Scientist: The target is the B5 domain of the phenylalanine--tRNA ligase beta subunit from Anaeromyxobacter dehalogenans: VASPEVRMRWDRPAQVLGMPVSREDARRILLSLGFEERASDGDAVSFGVPSWRVDVSIEEDLVEEIVRTLGYDAIPE

The starting antibody Fv, numbered sequentially along each chain, is: VH: QITLKESGPTLVKPTQTLTLTCTFSGFSLDTPGTEVSWIRQPPGKALEWLALIWHTNLKINNPSLKSRLTVTKDTSKNQVVLTMTNMDPVDTATYYCARGHIGGDFDYWGQGTLVTVSS VL: DIQMTQSPSSLSTSVGDRVTITCRASQGISSYLAWYQQKPGKAPKLLIYEANKLQSGVASRFSGSGSGTDFTFTISSLQPEDVATYFCQQRYDSPRTFGQGTKLEIK

Co-folded model of the target and the binder:
Amino acid sequence: VASPEVRMRWDRPAQVLGMPVSREDARRILLSLGFEERASDGDAVSFGVPSWRVDVSIEEDLVEEIVRTLGYDAIPE
Amino acid sequence: QITLKESGPTLVKPTQTLTLTCTFSGFSLDTPGTEVSWIRQPPGKALEWLALIWHTNLKINNPSLKSRLTVTKDTSKNQVVLTMTNMDPVDTATYYCARGHIGGDFDYWGQGTLVTVSS
Amino acid sequence: DIQMTQSPSSLSTSVGDRVTITCRASQGISSYLAWYQQKPGKAPKLLIYEANKLQSGVASRFSGSGSGTDFTFTISSLQPEDVATYFCQQRYDSPRTFGQGTKLEIK
């Protein structure tokens, strides 16, 4: 069975968080959580969802994972 | 105090494999958000990012160098190792390791080590 | 890869003068741009991050501005210790890429 995909606009995490989130930041976080990068069309990207993440099905779910991780891991000092 | 230092051979012959070790102190690569990157600078030219290894052991290589690069870490020794295969004279450069955090830039760098590739 | 183009490649000016260096990205990079100072034989030092934010411990005469594709680095009053090469770097997308640098000298 093919893994589900969820499309996310690259600038959406920064819009939601109200702070900078680069494509590199978003990619790194999602890859580390087991998502697989798929097709990209310049402004957006699709990620394959790991089989154990039945709770991830829409863009907002991916953005939430990114925001949660940045809240813990971001910002030296 | 955060420090990083590169070590390894300073002269290699074409086709040989280069192995460089970054030894650091004052931080742990197990700390969430932490990364170590390798960057090089050919004499008189721009810096080129090579690869990173992140606290989760995620590794990302510069696609221009493809499978020539391997990066590993030994957190118990505070070390990151870069291996670069099939060295060529164009790979002559000063090689740096640098610390970063997710969402940030390279805030601490090693002093660098010049690696010359010649016959 | 996102190409970073700096200008000028070198400049020579007097102590006390205002220095301006520009960096242009080949595509929009929002504000994900840093500026580094590199003195001969030394590793780069981070001065500015996120286009306009001053790194801790860096003198206030250094500043940055811009977003999107066009960025500017400014030294408000050049000091003798500012002789160095200055680089921009983007971290919007992988691979991170650097400008070729601007060599700054004092007349």

Every structure and outcome here is a computed prediction, not a laboratory measurement.

Does heavy D30N+G33L+I102L bind more tightly or more loosely than the start, our first reference?

Colleague: Neither; it is predicted to bind about as well. Heavy Leu33 rests against target Asp73, which glycine only grazes, while Leu102 keeps target Asp25, Ile29 and Leu70 but loses Arg28 and Asp73. Gain and loss may cancel.

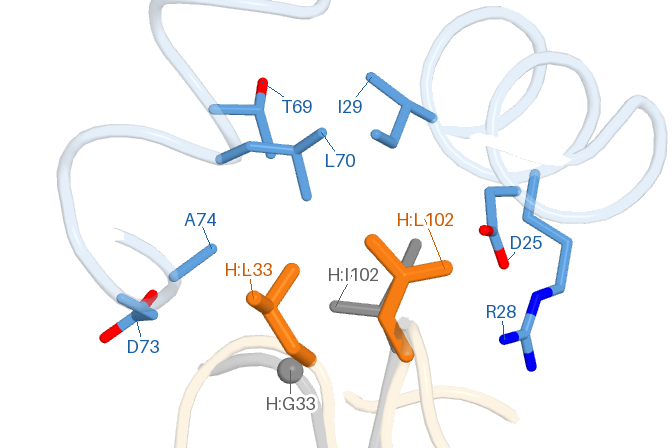
Heavy G33L+I102L near target Asp25, Ile29 and Asp73, with old side chains gray, new ones orange and target residues blue. These views use one predicted model apiece and draw its polar contacts as dashes; the text counts only contacts that most of the models share.

Scientist: Does heavy L58V+G103P help, hurt or do neither?

Colleague: It is predicted to be neutral. The pose shifts, and heavy Val58 trades target Arg28 for Ser32. Proline, having no amide hydrogen, gives up the backbone hydrogen bond to target Asp25. New light-chain contacts may compensate.

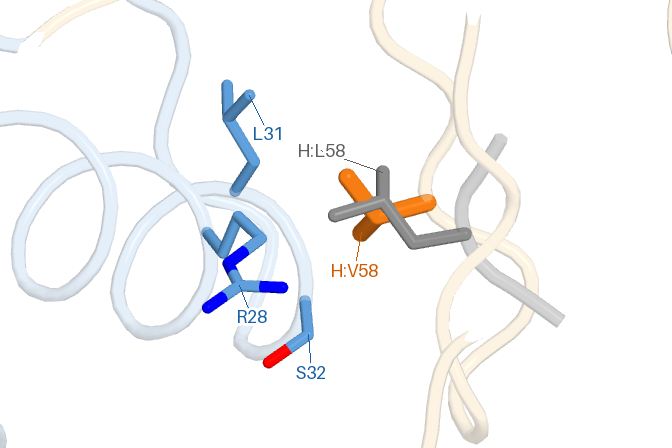
Heavy L58V beside target Arg28, Leu31 and Ser32.

Scientist: How would you categorise heavy T56K + light Y32I?

Colleague: As strongly affinity-reducing in the prediction. In the reference, heavy Thr56 hydrogen-bonds to target Ser32, and light Tyr32 to the backbone of target Val21 and Ser22. Both hydroxyls disappear, but the variant has no reliable pose from which to read new contacts.

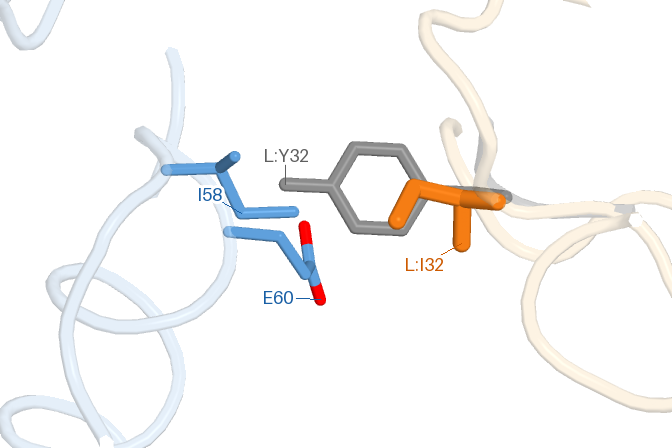
Light Y32I, with the old binder overlaid on the new pose, and target Ile58 and Glu60.

Scientist: Which way does affinity move with heavy G33H?

Colleague: Probably downward, as modelled. Histidine packs against target Thr69 and Asp73 and hydrogen-bonds to their backbone, while heavy Pro32 loses Asp73. With contacts mostly gained, the decline has no clear explanation.

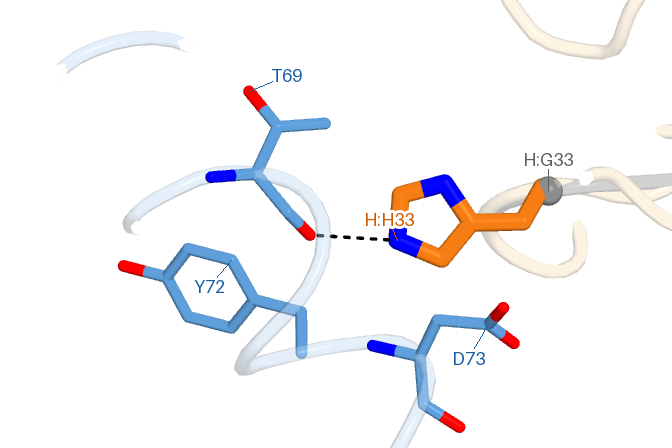
Heavy G33H with target Thr69, Tyr72 and Asp73.

Scientist: Will heavy T56K+I102L + light Y32I bind worse?

Colleague: No, it is predicted to bind better, and becomes the reference. Heavy Lys56 swaps a hydrogen bond to target Ser32 for a salt bridge to Asp73. Light Ile32 still covers target Pro20, Val21 and Ser22, without tyrosine's hydrogen bonds. Only I102L separates this from the third step, so leucine matters in this background. It touches the same target residues as isoleucine, so I can only infer a better fit of shape.

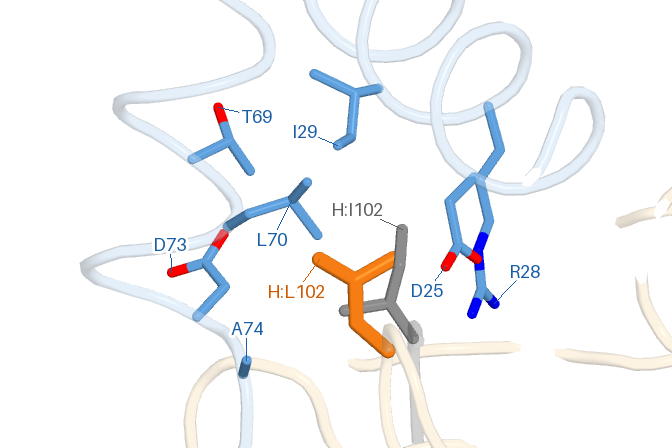
Heavy I102L among target Asp25, Arg28, Ile29, Leu70 and Asp73.

Scientist: Is binding tighter or looser with heavy L102N+G103Y?

Colleague: About the same, by prediction. Polar heavy Asn102 withdraws to target Ala74, while Tyr103 takes over the packing on target Asp25, Ile29, Leu70 and Asp73. Apparently either loop position can cover this patch.

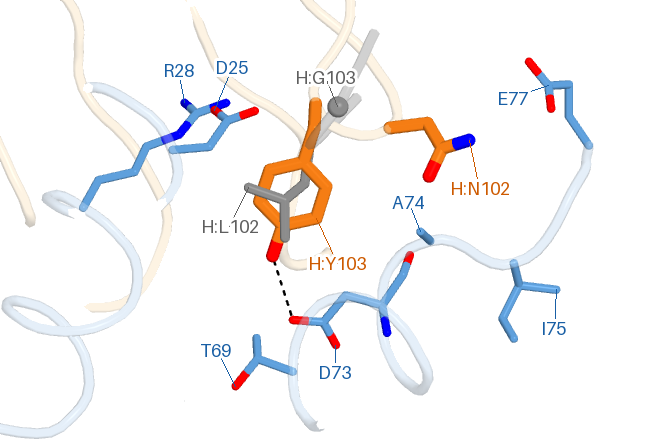
Heavy L102N+G103Y near target Asp25, Asp73 and Ala74.

Scientist: How do you rate heavy L58V+I60V?

Colleague: Neutral, as computed. Both shortened side chains leave target Arg28, with heavy Val58 moving to target Ser32. A new hydrogen bond from light Tyr49 to target Glu77 may offset that.

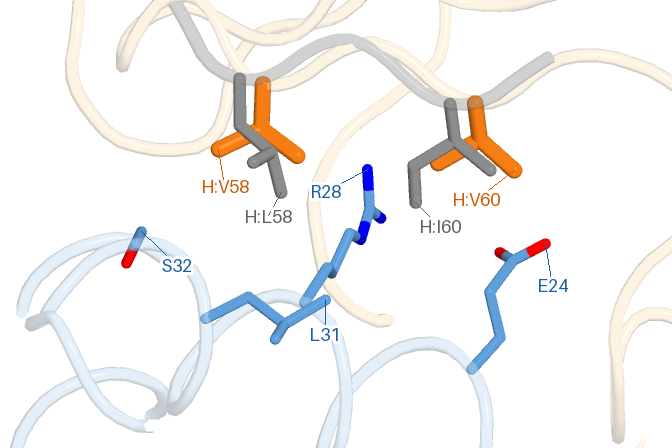
Heavy L58V+I60V with target Glu24, Arg28, Leu31 and Ser32.

Scientist: Is heavy D30N+I60V affinity-enhancing, reducing or neutral?

Colleague: Predicted to be affinity-reducing. Heavy position 30 has no lasting contact either way, and Val60 still reaches target Arg28. Heavy Leu102 loses that arginine as Leu52 gains it, so the contacts leave the drop unexplained.

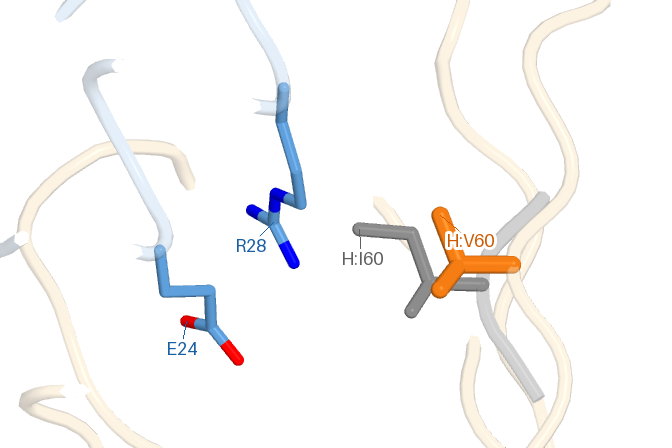
Heavy I60V beside target Glu24 and Arg28.

Scientist: Where does affinity go with heavy H55R+G103N + light S31V?

Colleague: Sharply downward in the prediction, with no dependable pose. In the reference, heavy His55 and light Ser31 merely brush the target, while heavy Gly103 hydrogen-bonds to target Asp25. That bond is lost harmlessly in the second step, so I cannot single out one mutation.

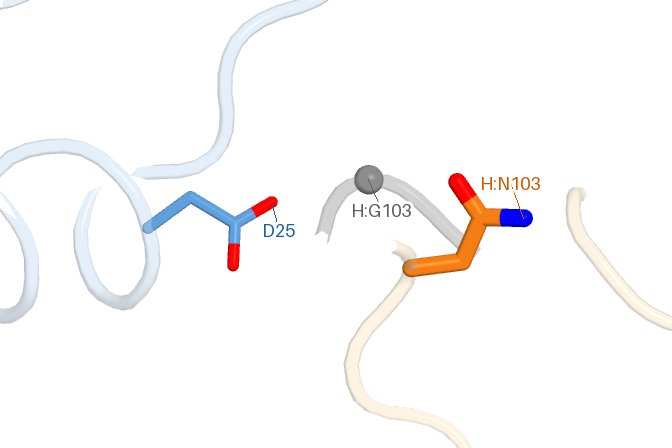
Heavy G103N with target Asp25.

Scientist: Is heavy L58V+F106D going to bind worse?

Colleague: No, better, as modelled, and both mutations carry forward. Heavy Val58 keeps target Arg28 and adds Ser32, while heavy Ile60 gains target Glu24 and heavy His101 gains target Pro76. Neither residue at heavy 106 holds a target contact. Since the earlier L58V combinations are neutral, Asp106 might act indirectly through its loop, but no step isolates it.

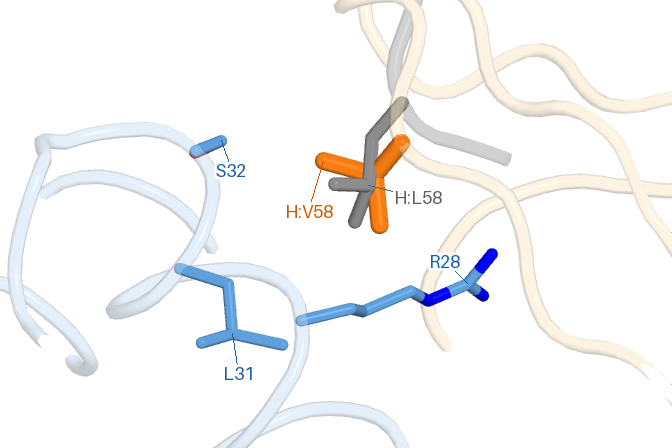
Heavy L58V near target Arg28, Leu31 and Ser32.

Scientist: Does heavy W54F+H101R+L102I bind more tightly or more loosely?

Colleague: Neither, by prediction. The smaller heavy Phe54 keeps target Arg28 but loses Ile29 and Ser32. Heavy Arg101 touches target Ala74 instead of Ile75 and Pro76, and heavy Ile102 loses target Asp73. The contacts do not show why this costs so little.

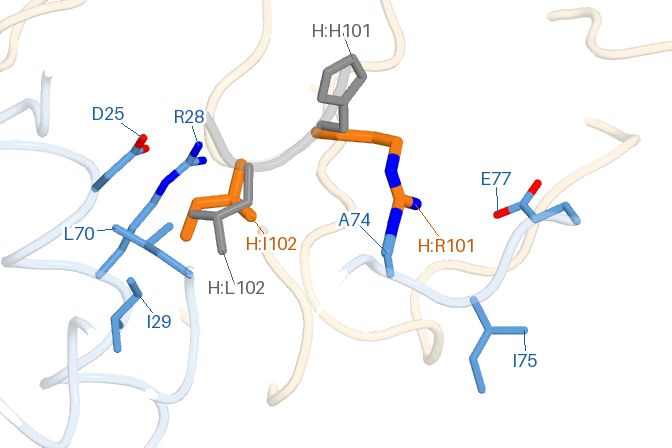
Heavy H101R+L102I with target Asp25, Ile29, Leu70 and Ala74.

Scientist: Does heavy W54F + light S31A+S94R help or hurt?

Colleague: It hurts predicted binding badly. Light Ser94 hydrogen-bonds to target Glu24, whereas Arg94 puts a positive charge near target Arg27. Heavy Phe54 again loses packing, and light Ala31 gives up a faint contact. Repulsion is a plausible cause, since W54F is tolerated in the previous step, but it is not tested alone.

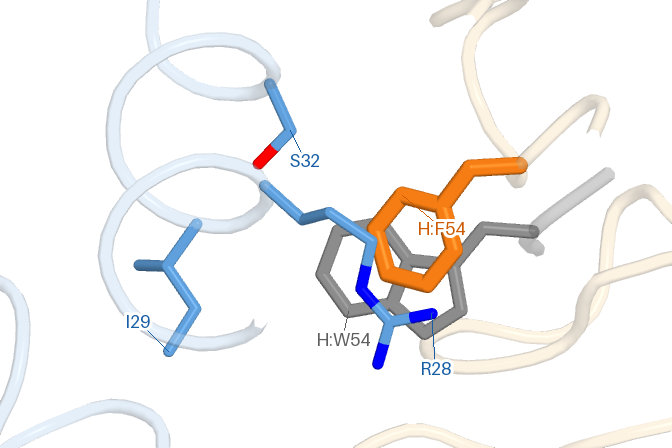
Heavy W54F beside target Arg28, Ile29 and Ser32.

Scientist: Which category fits heavy K56T+H101R + light I32F?

Colleague: Affinity-neutral, as computed. Heavy Thr56 exchanges the salt bridge with target Asp73 for a hydrogen bond to Ser32, while heavy Arg101 and Arg99 pair with target Glu77, perhaps compensating. Light Phe32 covers the same stretch as isoleucine.

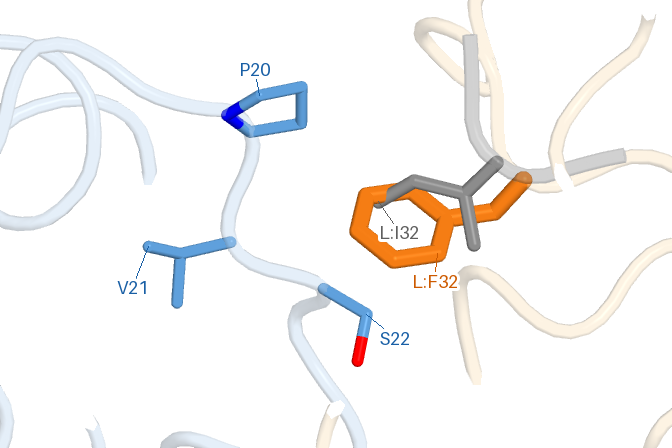
Light I32F against target Pro20, Val21 and Ser22.

Scientist: In which direction does heavy I60E+G103W + light D93W move affinity?

Colleague: Far downward, by prediction, and the pose is uncertain. In the reference, heavy Ile60 lies against target Glu24 and Arg28, heavy Gly103 bonds to target Asp25, and light Asp93 pairs with target Arg27. Altered charge or added bulk could be responsible.

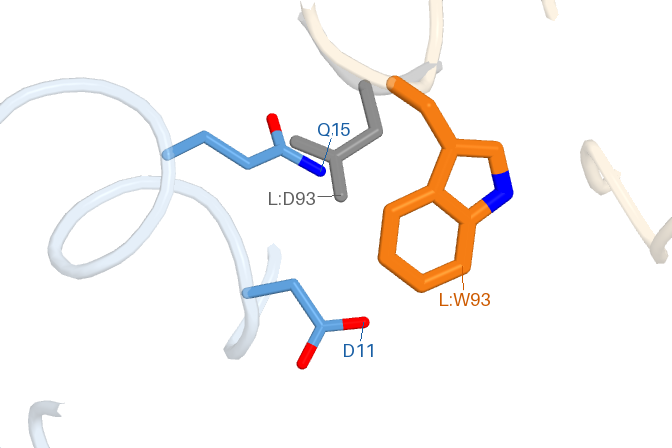
Light D93W, with the old binder overlaid on the new pose, and target Asp11 and Gln15.

Scientist: Will heavy P32H+K56Q + light D93E bind worse?

Colleague: No, it is expected to bind about equally. Light Glu93 keeps the negative charge and the salt bridge to target Arg27. Heavy Gln56 loses the bridge to target Asp73, while heavy His32 leaves Asp73 for target Tyr72 and a hydrogen bond to the Thr69 backbone.

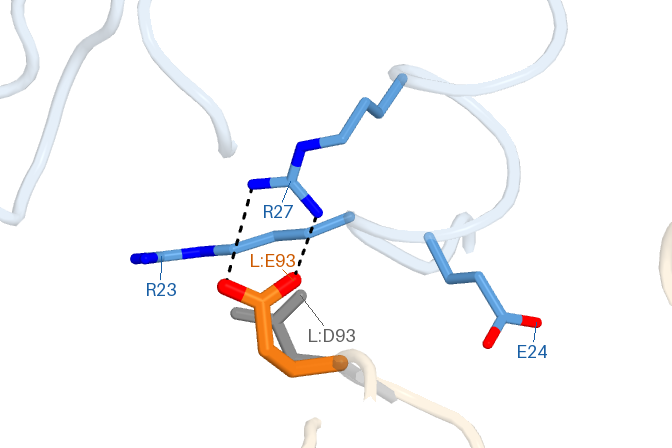
Light D93E near target Arg23, Glu24 and Arg27.

Scientist: Is heavy I60V alone tighter or looser than the reference?

Colleague: Slightly tighter, as predicted, so it becomes the reference. Valine keeps target Arg28 and releases Glu24, and heavy Leu52 joins in against Arg28. The smaller side chain may make room there, but the earlier I60V combinations are neutral or worse, so any benefit seems to depend on context.

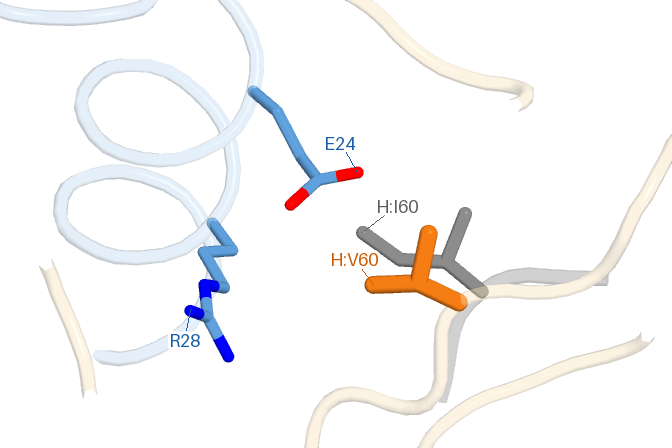
Heavy I60V with target Glu24 and Arg28.

Scientist: Which design is best overall?

Colleague: Heavy T56K+L58V+I60V+I102L+F106D + light Y32I, which has a confidently modelled interface and is predicted to bind far better than the start: VH: QITLKESGPTLVKPTQTLTLTCTFSGFSLDTPGTEVSWIRQPPGKALEWLALIWHKNVKVNNPSLKSRLTVTKDTSKNQVVLTMTNMDPVDTATYYCARGHLGGDDDYWGQGTLVTVSS VL: DIQMTQSPSSLSTSVGDRVTITCRASQGISSILAWYQQKPGKAPKLLIYEANKLQSGVASRFSGSGSGTDFTFTISSLQPEDVATYFCQQRYDSPRTFGQGTKLEIK

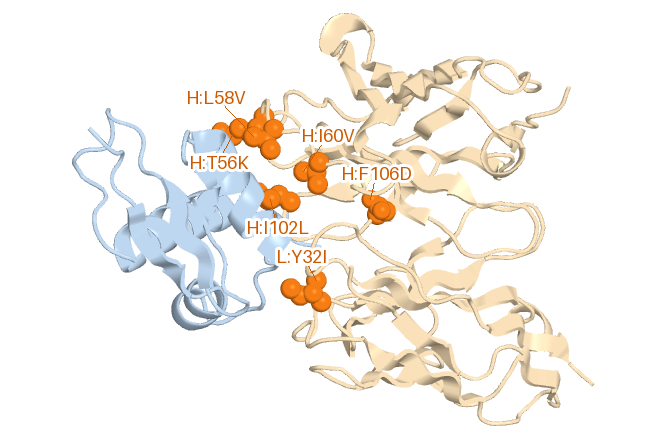
The final complex, with the target pale blue, the binder pale orange and side chains that differ from the start as orange spheres.

Scientist: What does this target want from a binder?

Colleague: The predictions favor complementary charges along its helix: light Arg96 with target Glu24, light Arg91 with target Asp25, an acid at light 93 with target Arg27, and heavy Glu35 with target Arg28. Light Tyr92 and Ser94 add hydrogen bonds around target Arg23 and Glu24. Of these positions, only light 93 and 94 are varied.

They also favor hydrophobic packing: leucine at heavy 102 on target Ile29 and Leu70, a nonpolar side chain at light 32 over target Pro20 to Ser22, and an aromatic at heavy 54 with compact valines at 58 and 60 along target Arg28 to Ser32. Heavy 56 accepts several polar residues against target Ser32, and its salt bridge is absent from the final model.

They argue against arginine at light 94, removing the acid at light 93, and asparagine or tryptophan at heavy 103, though each appears only in combination, and probably against histidine at heavy 33. Extra contacts alone do not ensure better predicted binding, and a mutation's value depends on what accompanies it.